Antibody Side Chains at the Surface of Phosphoribosyl-ATP Pyrophosphatase

The target is phosphoribosyl-ATP pyrophosphatase from Pseudomonadota: MSEFDALLKELYELVRERKDSGMNNSYTAALFKKGRSRIAQKVGEEAVETVIAAMKGDKKELIDESADLMFHLFVLLAEADVTLDEVIYELQKRRMKRDNDRD

The starting binder is an antibody Fv: VH: QVQLVQSGGEVKKPGASVKVSCKASGYTFTDYTISWVRQAPGQGLEWMGWINPGDGDTNYEQKFQGRVTMTTDTSTGTAYMELRSLTSDDTAVYYCARRAYLEKTGTIISAFGVWGQGTTVTVSS VL: DIQLTQSPDSLAVSLGERATINCKSSQSDPENHYMEILIAWYQQKPGQPPKLLIYWASSRFSGVPDRFSGSGSGTDFTLTISSLQAEDVAVYYCQQSTLYSVTFGGGTKVDIK

Here is the predicted structure of the unmutated complex.
């Protein structure tokens, strides 16, 4: 397993642990306590910030905002009981259908 | 039982090289990177880099780039760290370390959960 | 690159009293809320390798007594020993890791007063 893959899986599992704890002892745990509407708001905000960074041509800012977007997306997925594996499976399924159509 | 067992201590002259071994057992060697961390006498911990035995990829801390070579022998489950052009500043205990595994969730985390016993390298004239 | 500043360098605490160790990261983005994934705490006794205590800033590793707790977010993190025991005399290190580098704090020596 690459170090990159391991980091993504670790991040999602941290997010899941914070949901399951039920405690308000971290930013992530506090987000789950505030609920789906607040989490969805954060995803939207970070998506807009990512677009703004891209339009400015600021590579460092775009990297930072993309990381924030990915993190909050993972929080939203965990809040809705959607695993990272389920999202990856959907992407993989779409790739396989496209390859079969070309054959 | 997961273990990392290191080679014995060494005394070297300035300008020489040292190669420390780290024998892994109790787990699938190619599933985890091995990091090397050193500690000078009375000082803190300093990360040197990692090697991935699965594909041979390495990542060296900038300070050691060009002086360190990390390798593995997957047939024996052994990692090696070679440090060249030694000076007295390289006198330290050298550790190998592996990332922790969380059994409850099956997750490999960034923190180091398994450490070798350390290898003392003394560089003196 | 990331620098971690631990404070204090040393402290003396009476048996059964609370010990508090701080770790501050130089890599600061006020909107970076996932820094806790990168934060771990270790205990090291003389002649021994470090031992993992806390991962993800506040999660206790298996076999670690519940008197050890971690907290913090953003750039400021804390290790607390709620009731110091004789076997807790050691040096404590925080660690921050990224994909490309790992940084340790300078260490905090904890002694019995």
């Amino acid at each position: 397993m690459s170090e990159f893959d391991a980091l993504l899986k670790e991040l999602y599992e941290l997010v899941r642990e914070r949901k399951d704890s039920g405690m308000n002892n971290s930013y992530t745990a506090a987000l789950f306590k505030k609920g789906r509407s607040r989490i969805a708001q954060k995803v939207g905000e970070e998506a807009v910030e990512t677009v703004i960074a891209a339009m400015k041509g600021d590579k460092k800012e775009l990297i930072d905002e993309s990381a924030d977007l990915m993190f909050h997306l993972f929080v939203l997925l965990a809040e809705a009981d959607v695993t990272l594996d389920e999202v990856i499976y959907e992407l993989q399924k779409r790739r396989m259908k496209r390859d079969n159509d070309r054959d | 039982q997961v273990q990392l067992v290191q080679s014995g201590g060494e005394v070297k002259k300035p300008g020489a090289s040292v190669k420390v071994s780290c024998k892994a057992s109790g787990y699938t060697f190619t599933d985890y990177t091995i990091s090397w961390v050193r500690q000078a006498p009375g000082q803190g911990l300093e990360w040197m880099g990692w090697i991935n035995p699965g594909d041979g990829d390495t990542n060296y801390e900038q300070k050691f780039q060009g002086r360190v070579t990390m390798t593995t022998d997957t047939s024996t489950g052994t990692a090696y760290m070679e440090l060249r052009s030694l000076t007295s500043d390289d006198t330290a205990v050298y550790y190998c370390a592996r990332r922790a595994y969380l059994e409850k969730t099956g997750t490999i985390i960034s923190a180091f959960g398994v450490w070798g016993q350390g290898t003392t390298v003394t560089v003196s004239s | 690159d990331i620098q971690l500043t631990q404070s204090p360098d040393s402290l003396a605490v009476s048996l059964g009293e609370r010990a508090t160790i701080n770790c501050k990261s130089s890599q600061s983005d006020p909107e970076n809320h996932y820094m806790e994934i990168l934060i771990a705490w270790y205990q090291q006794k003389p002649g021994q390798p470090p031992k993992l205590l806390i991962y993800w800033a506040s999660s206790r590793f298996s076999g670690v007594p519940d008197r050890f707790s971690g907290s913090g977010s953003g750039t400021d993190f804390t290790l607390t020993i709620s009731s110091l025991q004789a076997e807790d005399v050691a040096v404590y290190y925080c660690q921050q890791s990224t994909l490309y580098s790992v940084t340790f704090g300078g260490g905090t020596k904890v002694d019995i007063k």

The site is mostly helical. It combines acidic target residues, including Glu3, Glu10, Glu13, Glu17 and Asp68, with nonpolar ones such as Leu11, Leu14 and Phe71. Binder residues are labelled heavy or light and numbered sequentially along each chain, without an antibody numbering scheme. All structures and binding effects here are computed estimates that experiments would have to confirm.

The first mutant combines heavy p.Thr33Ser with light p.Met35Phe. Heavy Thr33 rests against target Glu3 and hydrogen-bonds to it, while light Met35 has no lasting contact. Predicted recognition of the target is better, and both changes are kept. The serine preserves the bond, the phenylalanine meets target Phe71, and in the shifted pose heavy Asn52 also bonds to Glu3. Aromatic packing plausibly helps, although either change could be responsible.

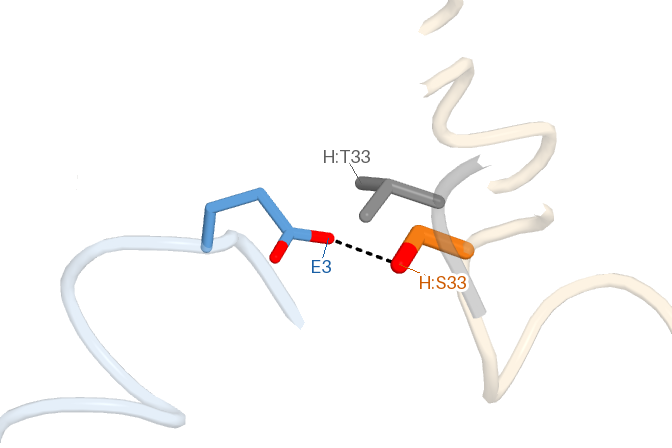
Heavy p.Thr33Ser beside target Glu3, with the old side chain gray, the new one orange and the target blue. Each close-up shows one of several predicted models, with close polar atoms joined by dashes; the text goes by what most predictions agree on, which may be fewer bonds.

The next mutant carries light p.Tyr34Phe and light p.Trp56Tyr. Light Tyr34 touches target Tyr27, Asp68, Phe71 and His72. Light Trp56 spans target Glu10, Glu13, Leu14 and Glu17, with a hydrogen bond to Glu10 and a backbone bond to Arg18. If these changes are made, binding is expected to be far poorer than in the best design so far. Both new rings still touch the target, but position 56 loses its hydrogen bonds and Glu13. Tyrosine may be too small to replace the indole.

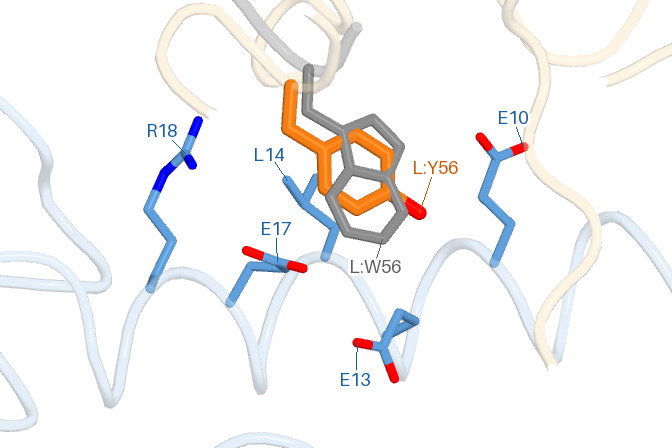
Light p.Trp56Tyr with target Glu10, Glu13, Leu14, Glu17 and Arg18.

Light p.Ser59Lys replaces a serine that only grazes target Glu17. The computed consequence for complex formation is negligible, so serine stays. The lysine forms a salt bridge with Glu17, and heavy Gly106 gains a backbone hydrogen bond to target Lys9. The cost of desolvating and ordering a flexible charged side chain may cancel these gains.

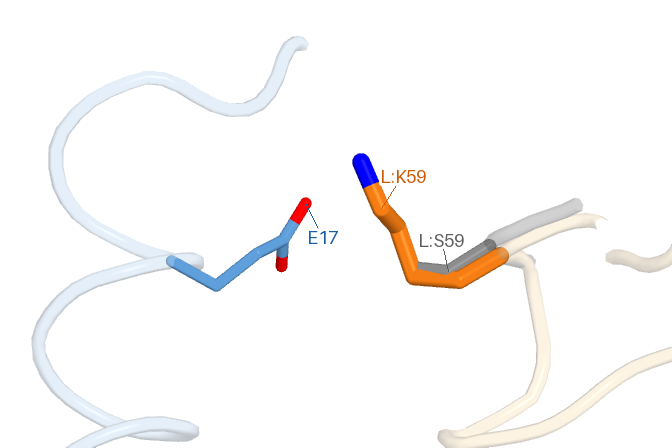
Light p.Ser59Lys beside target Glu17.

Light p.Ser97Arg alters a position with no consistent target contact. The change is a predicted gain for binding and is carried forward. The arginine forms a salt bridge with target Glu3, which serine presumably lacks the length to reach. Packing may contribute too, since light Phe35 now meets target Phe74 and light Leu38 meets target Glu10 and Leu11.

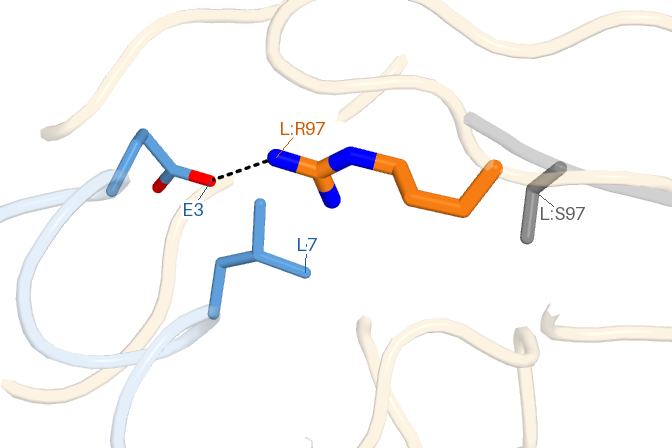
Light p.Ser97Arg with target Glu3 and Leu7.

Heavy p.Ile109Asn comes with light p.Arg97His. The isoleucine lies against target Glu10, and the arginine pairs with target Glu3. In the model, the combination seems to hurt binding, and it is dropped. The asparagine hydrogen-bonds to Glu10, but the histidine, shorter than arginine and mostly neutral, loses Glu3. The new bond probably cannot repay the lost salt bridge.

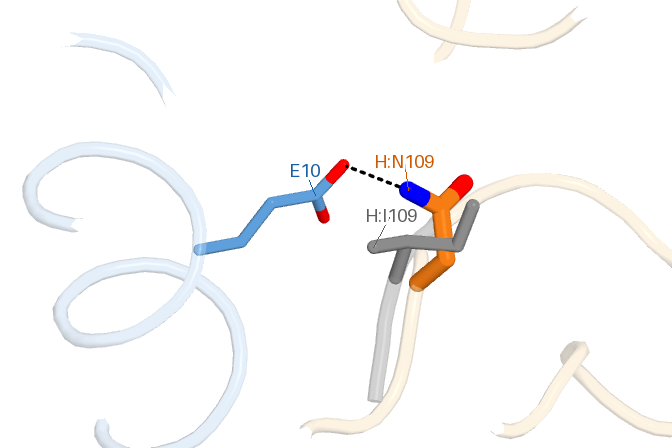
Heavy p.Ile109Asn beside target Glu10.

Light p.Phe35Leu and light p.Arg97Tyr replace the ring touching target Leu11, Phe71 and Phe74 and the charge paired with target Glu3. Modelled recognition is poorer in this mutant. The leucine makes no stable contact, the tyrosine only brushes Glu3, and light Leu38 loses its packing. Both the missing nonpolar contact and the missing charge could matter.

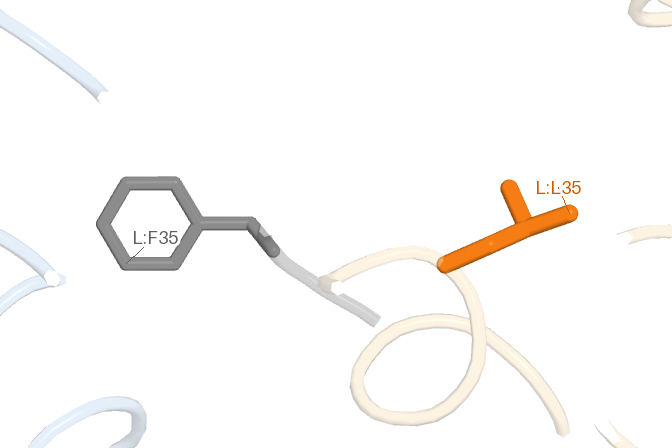
Light p.Phe35Leu, with the old binder laid onto the new pose.

Heavy p.Ser33Met accompanies light p.Leu38Val. The serine hydrogen-bonds to target Glu3, and the leucine sits against target Glu10 and Leu11. If both are replaced, predicted binding is much poorer. The methionine touches Glu3 without that bond, the shorter valine loses contact, and the pose moves, breaking the bonds of heavy Asn52 to target Met1 and Glu3. Lost hydrogen bonding and reduced reach are both plausible causes.

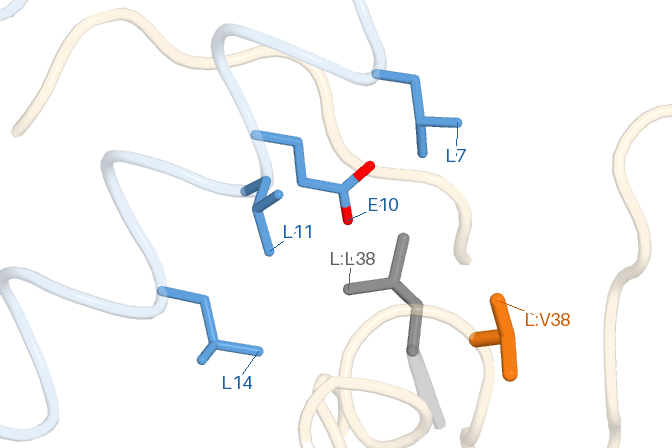
Light p.Leu38Val with target Leu7, Glu10, Leu11 and Leu14.

Heavy p.Thr107His replaces a threonine resting on target Glu13, while light p.Phe35Tyr adds a hydroxyl to the ring beside target Leu11, Phe71 and Phe74. The computed result for complex formation is a large loss. The histidine gains a hydrogen bond to Glu13, but the tyrosine finds no steady partner, the pose shifts, and light Tyr34 loses much of its packing. The nonpolar patch may accommodate a hydroxyl poorly.

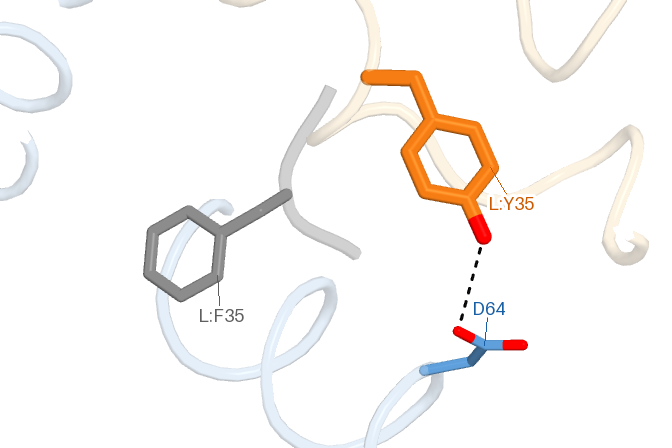
Light p.Phe35Tyr with target Asp64, the old binder laid onto the new pose.

Another mutant joins heavy p.Ser110His to light p.Phe35Ile. The serine holds target Glu10 through side-chain and backbone hydrogen bonds, and the phenylalanine occupies the patch around target Phe71. The pair amounts to a large predicted loss for binding. The histidine retains the Glu10 bonds, whereas the isoleucine fails to engage the patch. Position 35 is thus the likelier cause, though the changes are not separated.

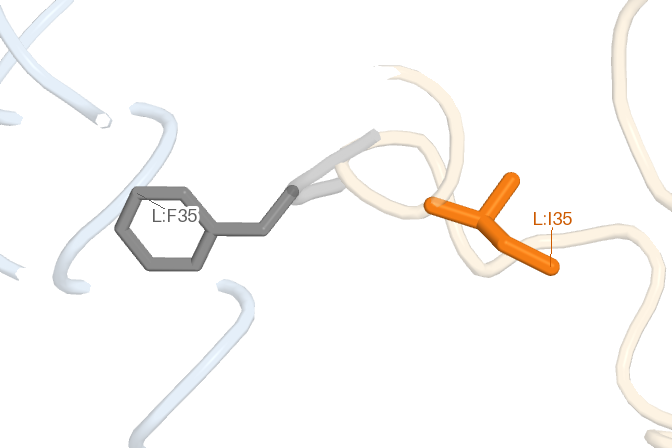
Light p.Phe35Ile, with the old binder superimposed on the new pose.

Heavy p.Arg99Gly and heavy p.Thr107Tyr affect a salt bridge to target Glu3 and a contact with target Glu13, respectively. Together they appear to hurt modelled binding severely. No reliable pose emerges, so contacts cannot explain the result. Lost charge, a looser loop and crowding by the tyrosine are all possibilities.

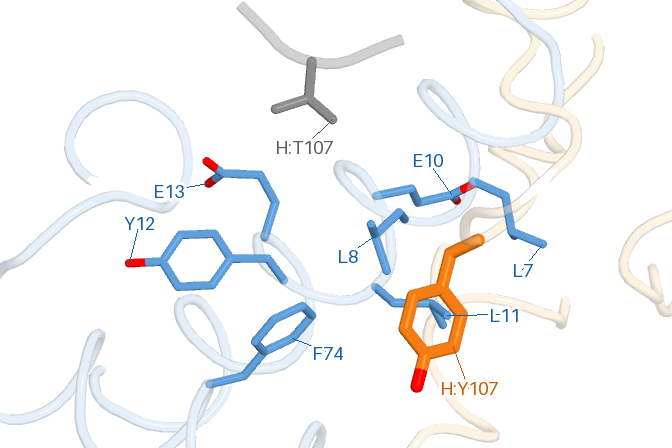
Heavy p.Thr107Tyr laid onto the earlier design's pose, with target residues including Glu10, Leu11, Tyr12 and Glu13.

Heavy p.Arg99Ala is paired with light p.Glu36Gln. The arginine forms a salt bridge with target Glu3, while the glutamate forms one with target Arg18 and hydrogen-bonds to target Ser26. This mutant is predicted to recognize the target less well. Neither replacement keeps a steady contact, and heavy Asn52 lets go of Glu3. At least one of these charge pairs probably matters.

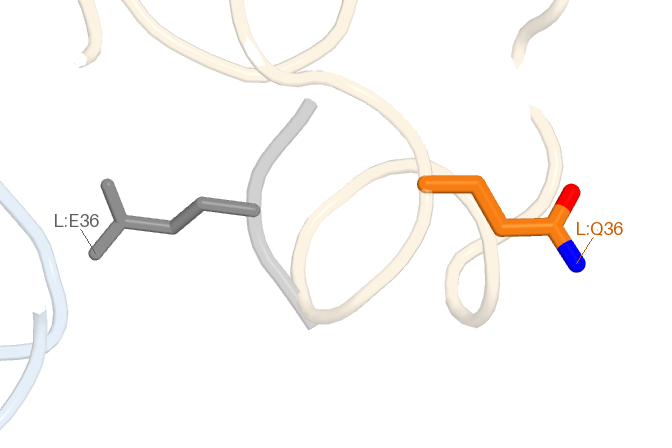
Light p.Glu36Gln, with the old binder laid onto the new pose.

Heavy p.Arg99Lys comes with light p.Tyr34Gly. The arginine pairs with target Glu3, and the tyrosine covers target Tyr27, Asp68, Phe71 and His72. If these changes are made, binding is expected to be better, so both enter the best design so far. The lysine keeps the salt bridge. The glycine only skims Asp68 and Phe71, but light His33 now meets target Tyr27 and light Glu36 meets target Leu14. Glycine may let the loop settle, or lysine may fit better beside Glu3.

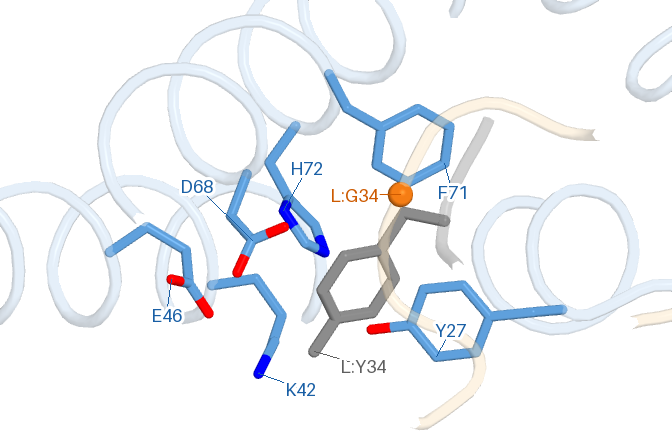
Light p.Tyr34Gly with target residues including Tyr27, Asp68, Phe71 and His72.

Light p.Phe35Arg is combined with light p.Ser58Glu. The phenylalanine now touches target Val15 as well as Leu11, Phe71 and Phe74, while the serine grazes target Arg18 and Asn24. The predicted consequence for complex formation is a large loss. The glutamate rests against Asn24, but the arginine holds no contact. A charged group is probably a poor match for the nonpolar patch.

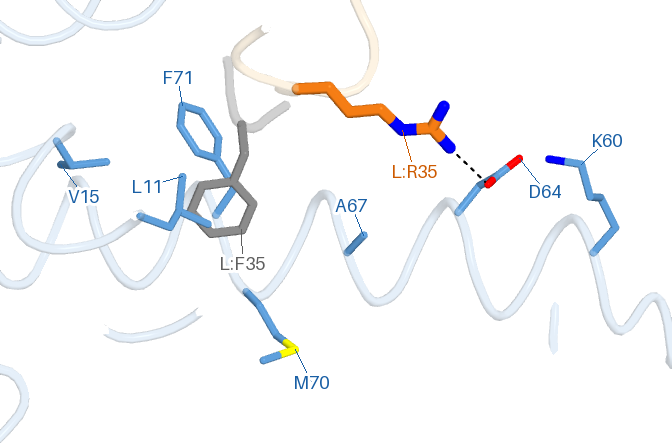
Light p.Phe35Arg with target residues including Leu11, Val15, Asp64 and Phe71.

Light p.Phe35Leu, made alone, replaces the same ring at target Leu11, Val15, Phe71 and Phe74. It is a large loss for computed binding. The leucine does not hold the patch, and light Leu38 parts from target Glu10 and Leu11. This mutant isolates position 35 and suggests that hydrophobicity is insufficient without the reach and flat face of the ring.

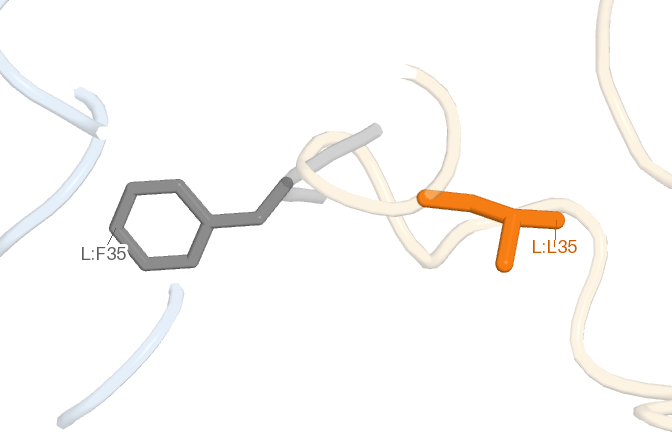
Light p.Phe35Leu as a single change, with the old binder laid onto the new pose.

Heavy p.Ser33Arg and light p.Leu38Phe enlarge the residue bonded to target Glu3 and the one touching target Glu10 and Leu11. The pair seems to hurt predicted binding greatly. The arginine touches Glu3 without a salt bridge, and the phenylalanine meets target Leu7 instead. As the pose shifts, heavy Trp50 and Asn52 lose Glu3. Excess bulk at either position may displace the binder.

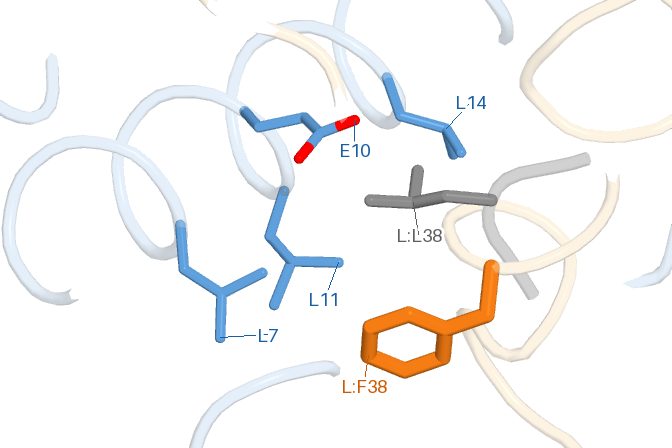
Light p.Leu38Phe with target Leu7, Glu10, Leu11 and Leu14.

Heavy p.Lys99Glu accompanies light p.His33Asn. The lysine pairs with target Glu3, while the histidine lies against target Tyr27 and hydrogen-bonds to target Asp68. Predicted recognition is poorer, and neither change is kept. The glutamate puts a negative charge near Glu3, and the asparagine scarcely reaches Asp68. Repulsion and lost contact may both contribute.

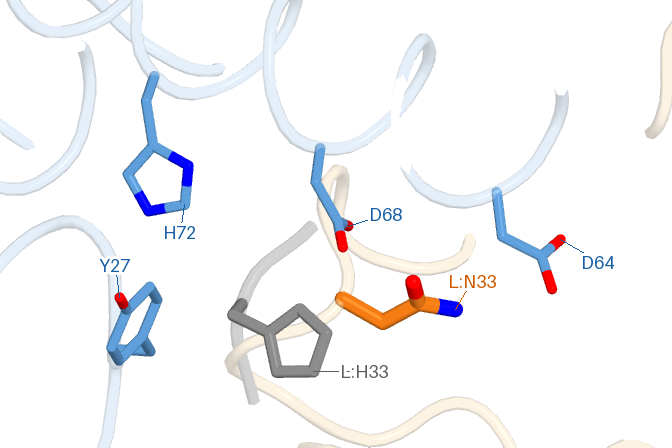
Light p.His33Asn with target Tyr27, Asp64, Asp68 and His72.

The best design overall is: VH: QVQLVQSGGEVKKPGASVKVSCKASGYTFTDYSISWVRQAPGQGLEWMGWINPGDGDTNYEQKFQGRVTMTTDTSTGTAYMELRSLTSDDTAVYYCARKAYLEKTGTIISAFGVWGQGTTVTVSS VL: DIQLTQSPDSLAVSLGERATINCKSSQSDPENHGFEILIAWYQQKPGQPPKLLIYWASSRFSGVPDRFSGSGSGTDFTLTISSLQAEDVAVYYCQQRTLYSVTFGGGTKVDIK

It carries heavy p.Thr33Ser and p.Arg99Lys with light p.Tyr34Gly, p.Met35Phe and p.Ser97Arg. Its predicted binding is far better than that of the start, and its interface is modelled with confidence.

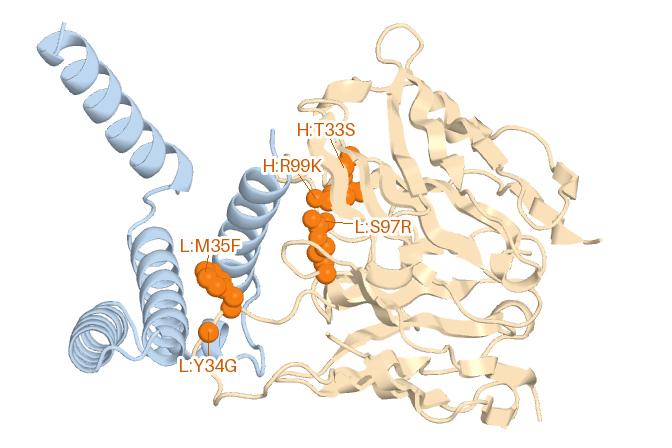
The final complex, with the target pale blue, the binder pale orange and the changed side chains as orange spheres.

The predictions favor phenylalanine at light 35, against target Leu11, Val15, Phe71 and Phe74. Methionine, leucine, isoleucine, tyrosine and arginine all fail to hold that patch. Around target Glu3, they favor positive charge from light Arg97 and heavy Lys99, with hydrogen bonds from heavy Ser33 and Asn52. Light Trp56, light Leu38 and heavy Ser110 engage target Glu10, acidic light Glu36 pairs with target Arg18, and light His33 meets target Tyr27 and Asp68. Light 34 needs no large side chain.

Most of these preferences are inferred from paired changes, and those at light 35 and 97 have the most direct support. On that evidence, the predictions favor preserving the salt bridges and the light Trp56 ring, keeping acids away from target Glu3, and avoiding bulk at heavy 33 or a change of size at light 38. An added salt bridge, as at light 59, need not improve predicted binding.